User: The target is a DUF2170 family protein from Pseudolysobacter antarcticus, possibly a single domain, and the binder is a 93-residue minibinder.

Target sequence: MSHPWNTESLNDALIAHIAETGEALQVHLLRGAEPVIEVICPEQGGLALHMTSSGVRIFVSTVLCHADSVTDRNAFNDACLRLNPINPLSNIGLQSTPSGDLYTVFGELSARSPLISIVEEIHVLAHNALQATDALRSYIH

Starting binder: MRRRASPATRRALLRELEDLYERIIEARVELAELDGDGDGHFRVAQIAAILASFLSRARAARPDDSAQLDRSVRFFRDMLADVRQRVRERRRR

Predicted structure:
């Protein structure tokens, strides 16, 4: 039975994984009231992903753009929805905030996921985020 | 003429942005505790990850793009003000 990851144990496991495999990722913990793992993906243009684990669910995300940067929200939303079914392991979503909406690329995993599945999620999400940015470039200013 | 931010001004804005990030997350943790909602910490963790990504993009912006950095600071200032108002309202109950 796999043990559940929390943010700190997942951070330690990712660091150990990189040291053992030489995988091209840079990982460090952002300390604070709610710690966050930052993952830099050099092979994906230096894209930063951010991760947390509650011990139940792992959340991985990166911001695509602020909604105010989008010139045609209806067409943009339609394009995002069409991309979602063909992008494995991640989706484009809209996160509401008091200061406006943020478009994100995100994924969720069980906190009991094997580390190799979590590493796969990191790579796939980073790739999908860059592909989405490229595919949606004309909508974003 | 609108002036571009100096390197010193840019560093100050980045420090303010980082402080705002920390204050927003502290306030959201407090709000979740006042609500007594066990799932509230998971939602705070999600917002922390998303705002950390926003902060990371602001740090990576070109050194001469002060307008983007100013917008990011205003975005976080407004968010902090809202969360603090919610905390004050919750405490009155």

What is the site like?

Advisor: It is mostly strands, including target H50, F59, V63 and Q95, flanked by loops around A33 and S99. The binder's helix 2 lies across the strands, while helices 1 and 3 meet those loops. All structures and outcomes here are computed predictions, with no lab measurement behind them.

User: What does I47M+D82A do to the binder?

Advisor: It ranks better than the start and becomes the reference. In helix 2, M47 keeps isoleucine's contact with target Q95 and also reaches T97. In helix 3, A82 still touches target P98, without aspartate's charge. Either could explain the gain.

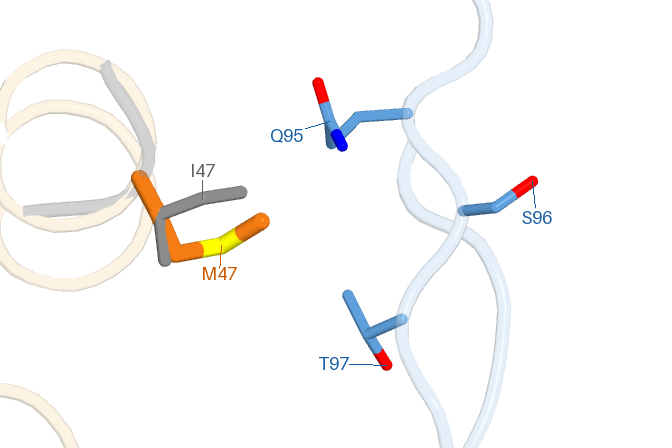
I47M beside target Q95, S96 and T97, with the old side chain gray, the new one orange and the target blue. Throughout, dashed lines are the polar contacts of just the one model drawn; the text follows the consensus of the predictions, so the two can differ.

User: And F54W+S56I, both in helix 2?

Advisor: This mutant is predicted to bind worse. W54 adds target H66 to phenylalanine's contacts with V63 and L102, and I56 rests against target E38 and A48, which serine only grazed. However, binder R57 and F75 each lose a contact, so the added bulk may disturb its neighbours.

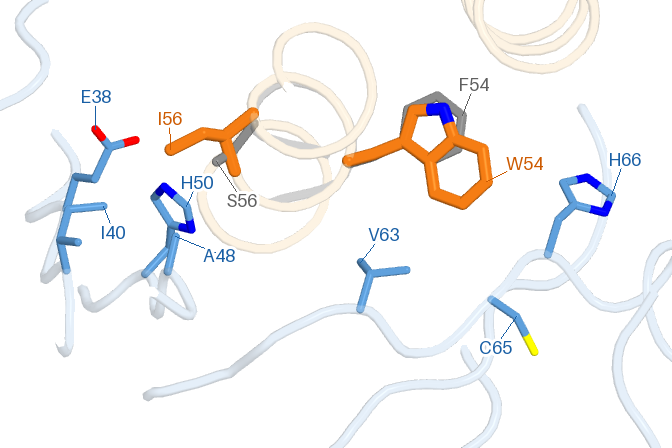
F54W+S56I with target E38, A48, V63 and H66.

User: What about E26L+V29I+Q46L+A82N?

Advisor: It scores far below the reference. In helix 1, L26 presses on target A33, and position 29 shifts there from E34. N82 still meets target P98. In helix 2, L46 stays against target F59 but cannot make glutamine's hydrogen bond to E108, and binder S53 loses its bond to target T62. Those polar losses may be the cost.

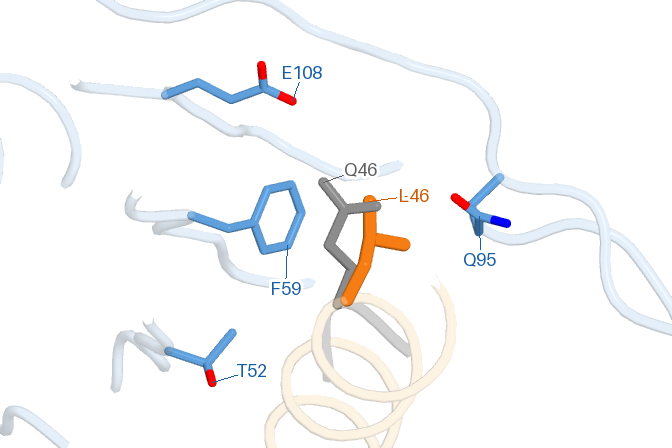
Q46L near target F59 and E108.

User: How does E22Q+V29K+Q46R+Q68T fare?

Advisor: Predicted affinity increases, and all these substitutions join the reference. Q22, previously without a steady contact, hydrogen-bonds to the backbone of target A33. So does K29, which also replaces valine's simple contact with E34 by a salt bridge. R46 keeps target F59 but drops the E108 bond, and position 68 stays off the interface. Helix 1's better polar match to the acidic loop is a plausible cause, though not isolated.

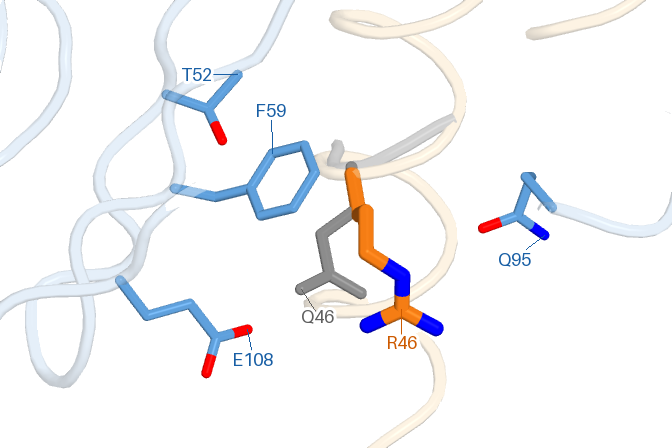
Q46R near target F59 and E108.

User: What happens with R46K+I50Q?

Advisor: The modelled interaction gets much weaker. K46 gains a salt bridge to target E108. Q50 hydrogen-bonds to target Q95 but loses isoleucine's contact with T104. Position 50 sits mid-interface beside target F59, where a polar amide may not repay the cost of shedding water.

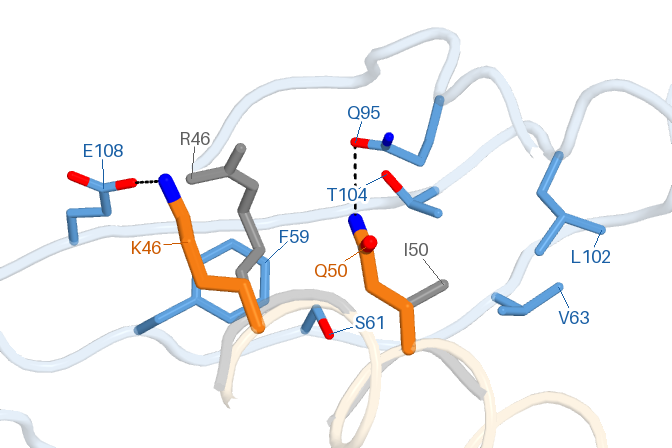
R46K+I50Q with target F59, Q95, T104 and E108.

User: And F42R+S72N?

Advisor: It ranks about level, so the reference stays. Binder F42 lies against target S54, V56 and R57, whereas arginine retains only S54. Position 72 has no steady contact either way. The aromatic ring appears dispensable.

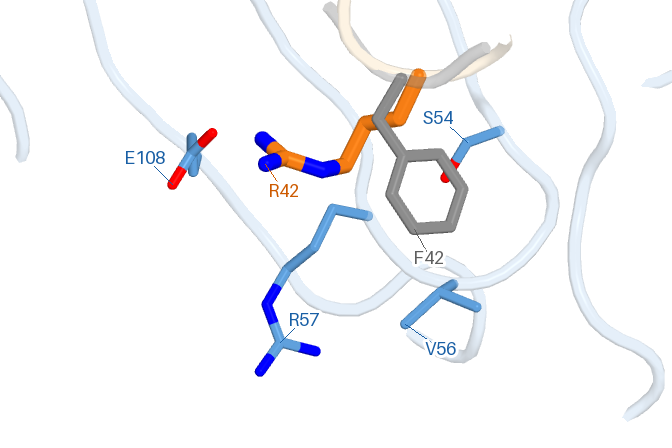
F42R beside target S54, V56 and R57.

User: What about I50A+A52L?

Advisor: That ranks worse. Alanine only brushes the target where I50 fitted against F59, Q95 and T104. L52 extends from target H50 to L30 and V36, but this apparently cannot offset the hollow left at position 50, and may itself be unhelpful.

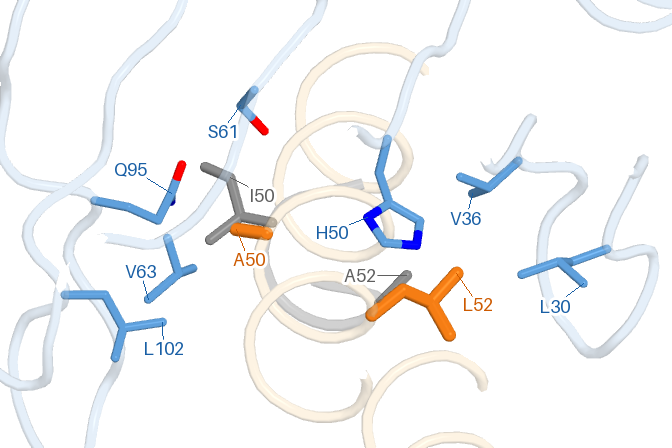
I50A+A52L with target L30, V36, H50 and Q95.

User: How does E26P+R46K+S53Y+F75W compare?

Advisor: Predicted affinity decreases sharply. Y53 keeps serine's hydrogen bond to the backbone of target V63 but loses the one to T62. P26 touches target A33, yet proline tends to disrupt helices, and binder Q22 loses its bond there. K46 again pairs with target E108, while W75 trades target G100 for T97. The blame cannot be apportioned.

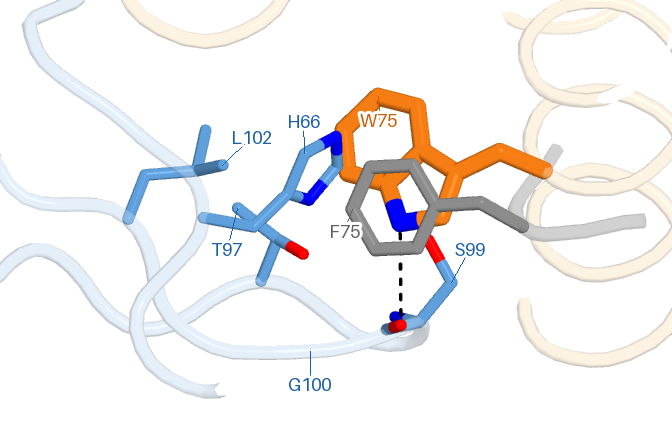
F75W with target H66, T97, S99 and L102.

User: What does F42R+M79F do?

Advisor: Predicted affinity is essentially unchanged. R42 gives up phenylalanine's contacts and barely reaches target E108. In helix 3, F79 adds target P98 and a backbone hydrogen bond to S99 to methionine's T97 contact. Binder M47 loses T97, so contacts may simply be redistributed.

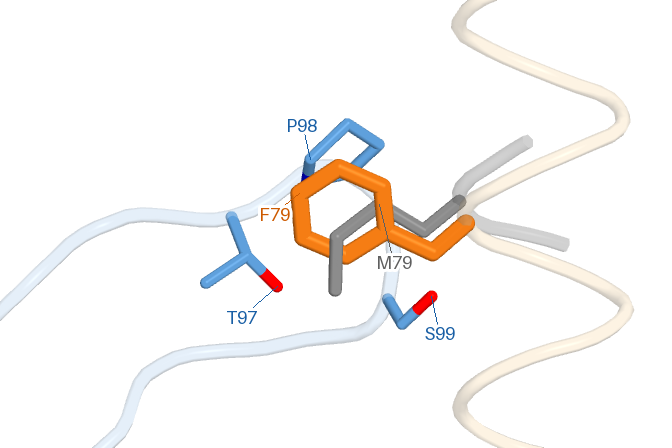
M79F beside target T97, P98 and S99.

User: And A45L+R46Q+M47R+A48W, along helix 2?

Advisor: It is predicted to bind far worse. R47 loses methionine's hold on target Q95 and T97. L45 leaves target E34 and spreads over T52, S53 and S54, W48 meets E34 as alanine did, and Q46 regains the E108 bond. The binder's own S53 loses its bonds to target T62 and V63, suggesting that larger side chains unseat the helix.

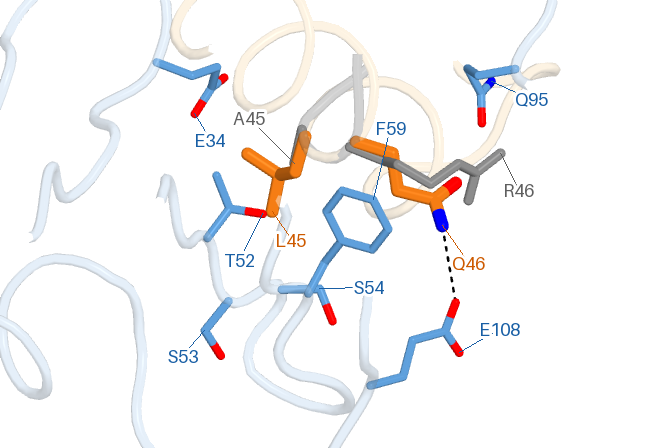
A45L+R46Q with target T52, S54, F59 and E108.

User: What about S66G+M79F?

Advisor: It scores on a par with the reference. Binder position 66 has no steady target contact as serine or glycine. F79 again gains target P98 and S99 while binder M47 and I50 lose contacts, which looks like an even trade.

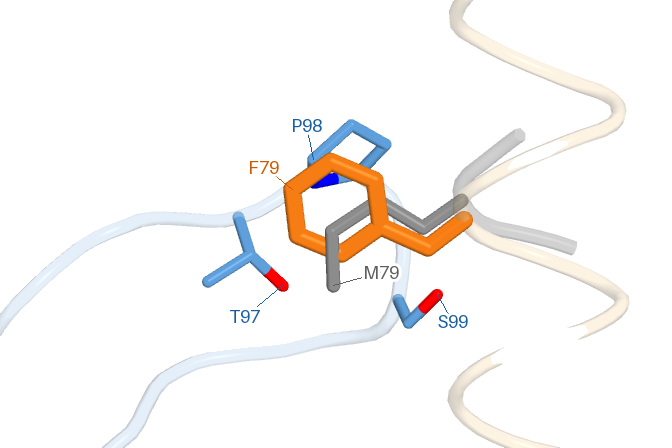
M79F with target T97, P98 and S99.

User: How does I50Q+A52V fare?

Advisor: It ranks far worse. Q50 retains isoleucine's contacts and hydrogen-bonds to target Q95, and V52 adds target V36 to H50, but binder S53 loses its bond to target T62. Both I50Q mutants fall steeply with different partners, which suggests this position needs a hydrophobic side chain.

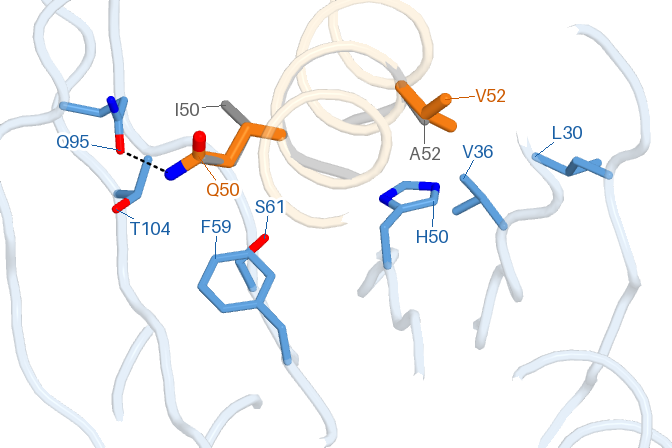
I50Q+A52V with target V36, H50, F59 and Q95.

User: And R28M+R46Q+R57N+M79F?

Advisor: The modelled interaction holds about steady. In helix 1, M28 loses arginine's faint contact with target T97 and P98. Q46 still touches target F59, and F79 behaves as before. In helix 2, N57 keeps arginine's hydrogen bond to the backbone of target V63, though not L64. None of these arginines seems essential.

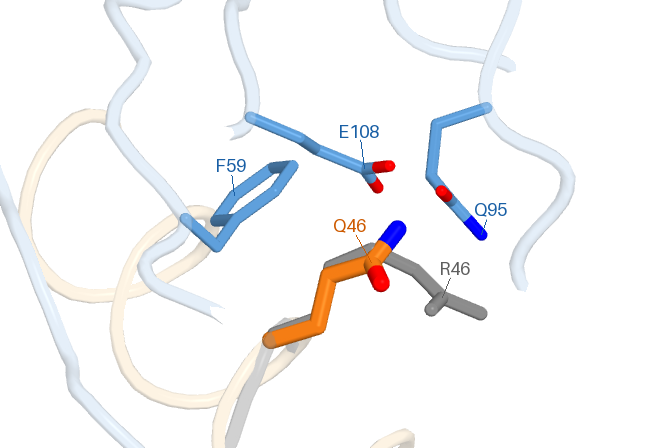
R46Q near target F59, Q95 and E108.

User: What happens with A52L+S53K?

Advisor: It scores far below the reference, and the prediction settles on no reliable binding arrangement, so new contacts cannot be read. Binder A52 and S53 both sat against target H50, with serine also bonding to T62 and V63. A52L was less damaging alongside I50A, so the long, charged lysine is the likelier culprit.

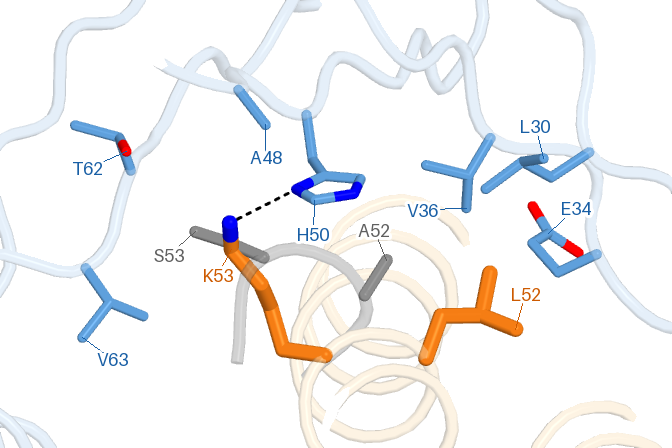
A52L+S53K with target H50, T62 and V63.

User: What about A48F+R57F?

Advisor: The modelled interaction gets weaker. F48 touches target E34, as alanine did. F57 lies against target V63, C65 and H66, but its ring cannot replace arginine's hydrogen bonds to the backbone, which may matter more. Binder M47 also loses its contacts.

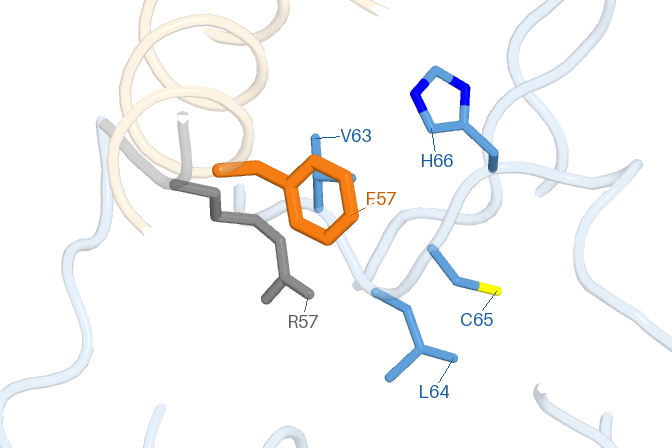
R57F beside target V63, L64, C65 and H66.

User: And Q22M+K29M+A52R+R57Y?

Advisor: Predicted affinity decreases. The methionines only skim the target loop, forfeiting the A33 hydrogen bonds and the E34 salt bridge. R52 reaches beyond target H50 to L30, V36 and the R31 backbone. Y57 touches target V63, L64 and C65 without arginine's bonds. Lost polar pairing plausibly outweighs the added contact.

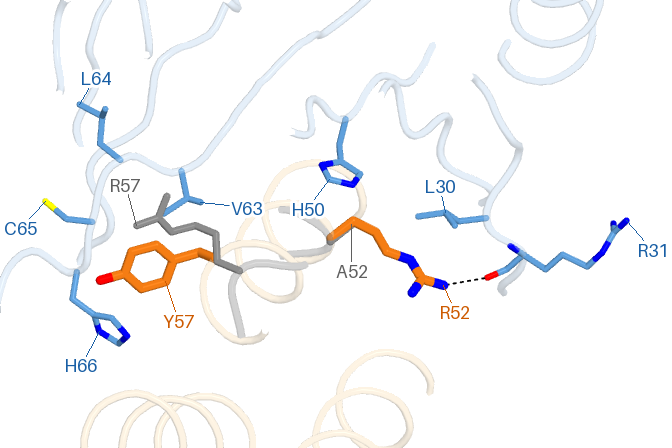
A52R+R57Y with target L30, R31, H50 and V63.

User: Which design comes out best overall?

Advisor: The one carrying I47M+D82A and E22Q+V29K+Q46R+Q68T. It ranks better than the start, with a confidently predicted interface.

Final binder: MRRRASPATRRALLRELEDLYQRIIEARKELAELDGDGDGHFRVARMAAILASFLSRARAARPDDSATLDRSVRFFRDMLAAVRQRVRERRRR

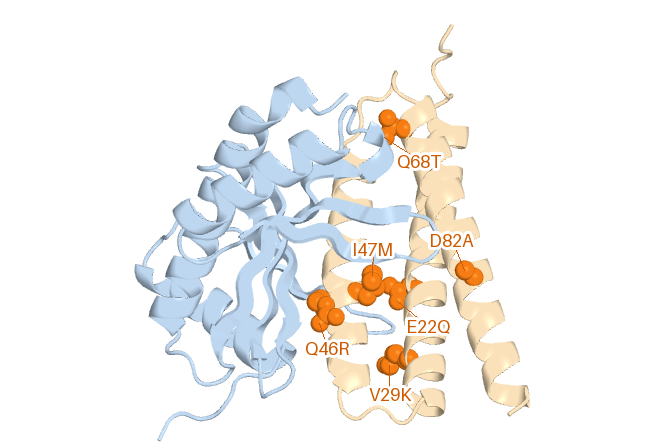
The whole final complex, with the target pale blue, the binder pale orange and side chains that differ from the start as orange spheres.

User: So what does this target want from a binder?

Advisor: Every mutant combines substitutions, so these are inferences. In helix 2, the predictions favor hydrophobic I50 against target F59, Q95 and T104, with M47 reaching Q95 and T97. They favor small residues at binder 45, 48 and 52, serine at 53 bonding to target T62 and V63, and a hydrogen-bond donor at 57 for the target backbone.

At the edges, they favor binder Q22 and K29 against target A33 and E34, and retain F54 and F75 near target L102. Binder 42 tolerates arginine, 79 phenylalanine, and 46 either arginine or glutamine.

They disfavor a polar or tiny residue at binder 50, bulk at 52 or 53, and aromatics at 57. Extra contacts, or a salt bridge to target E108, do not by themselves bring better predicted binding.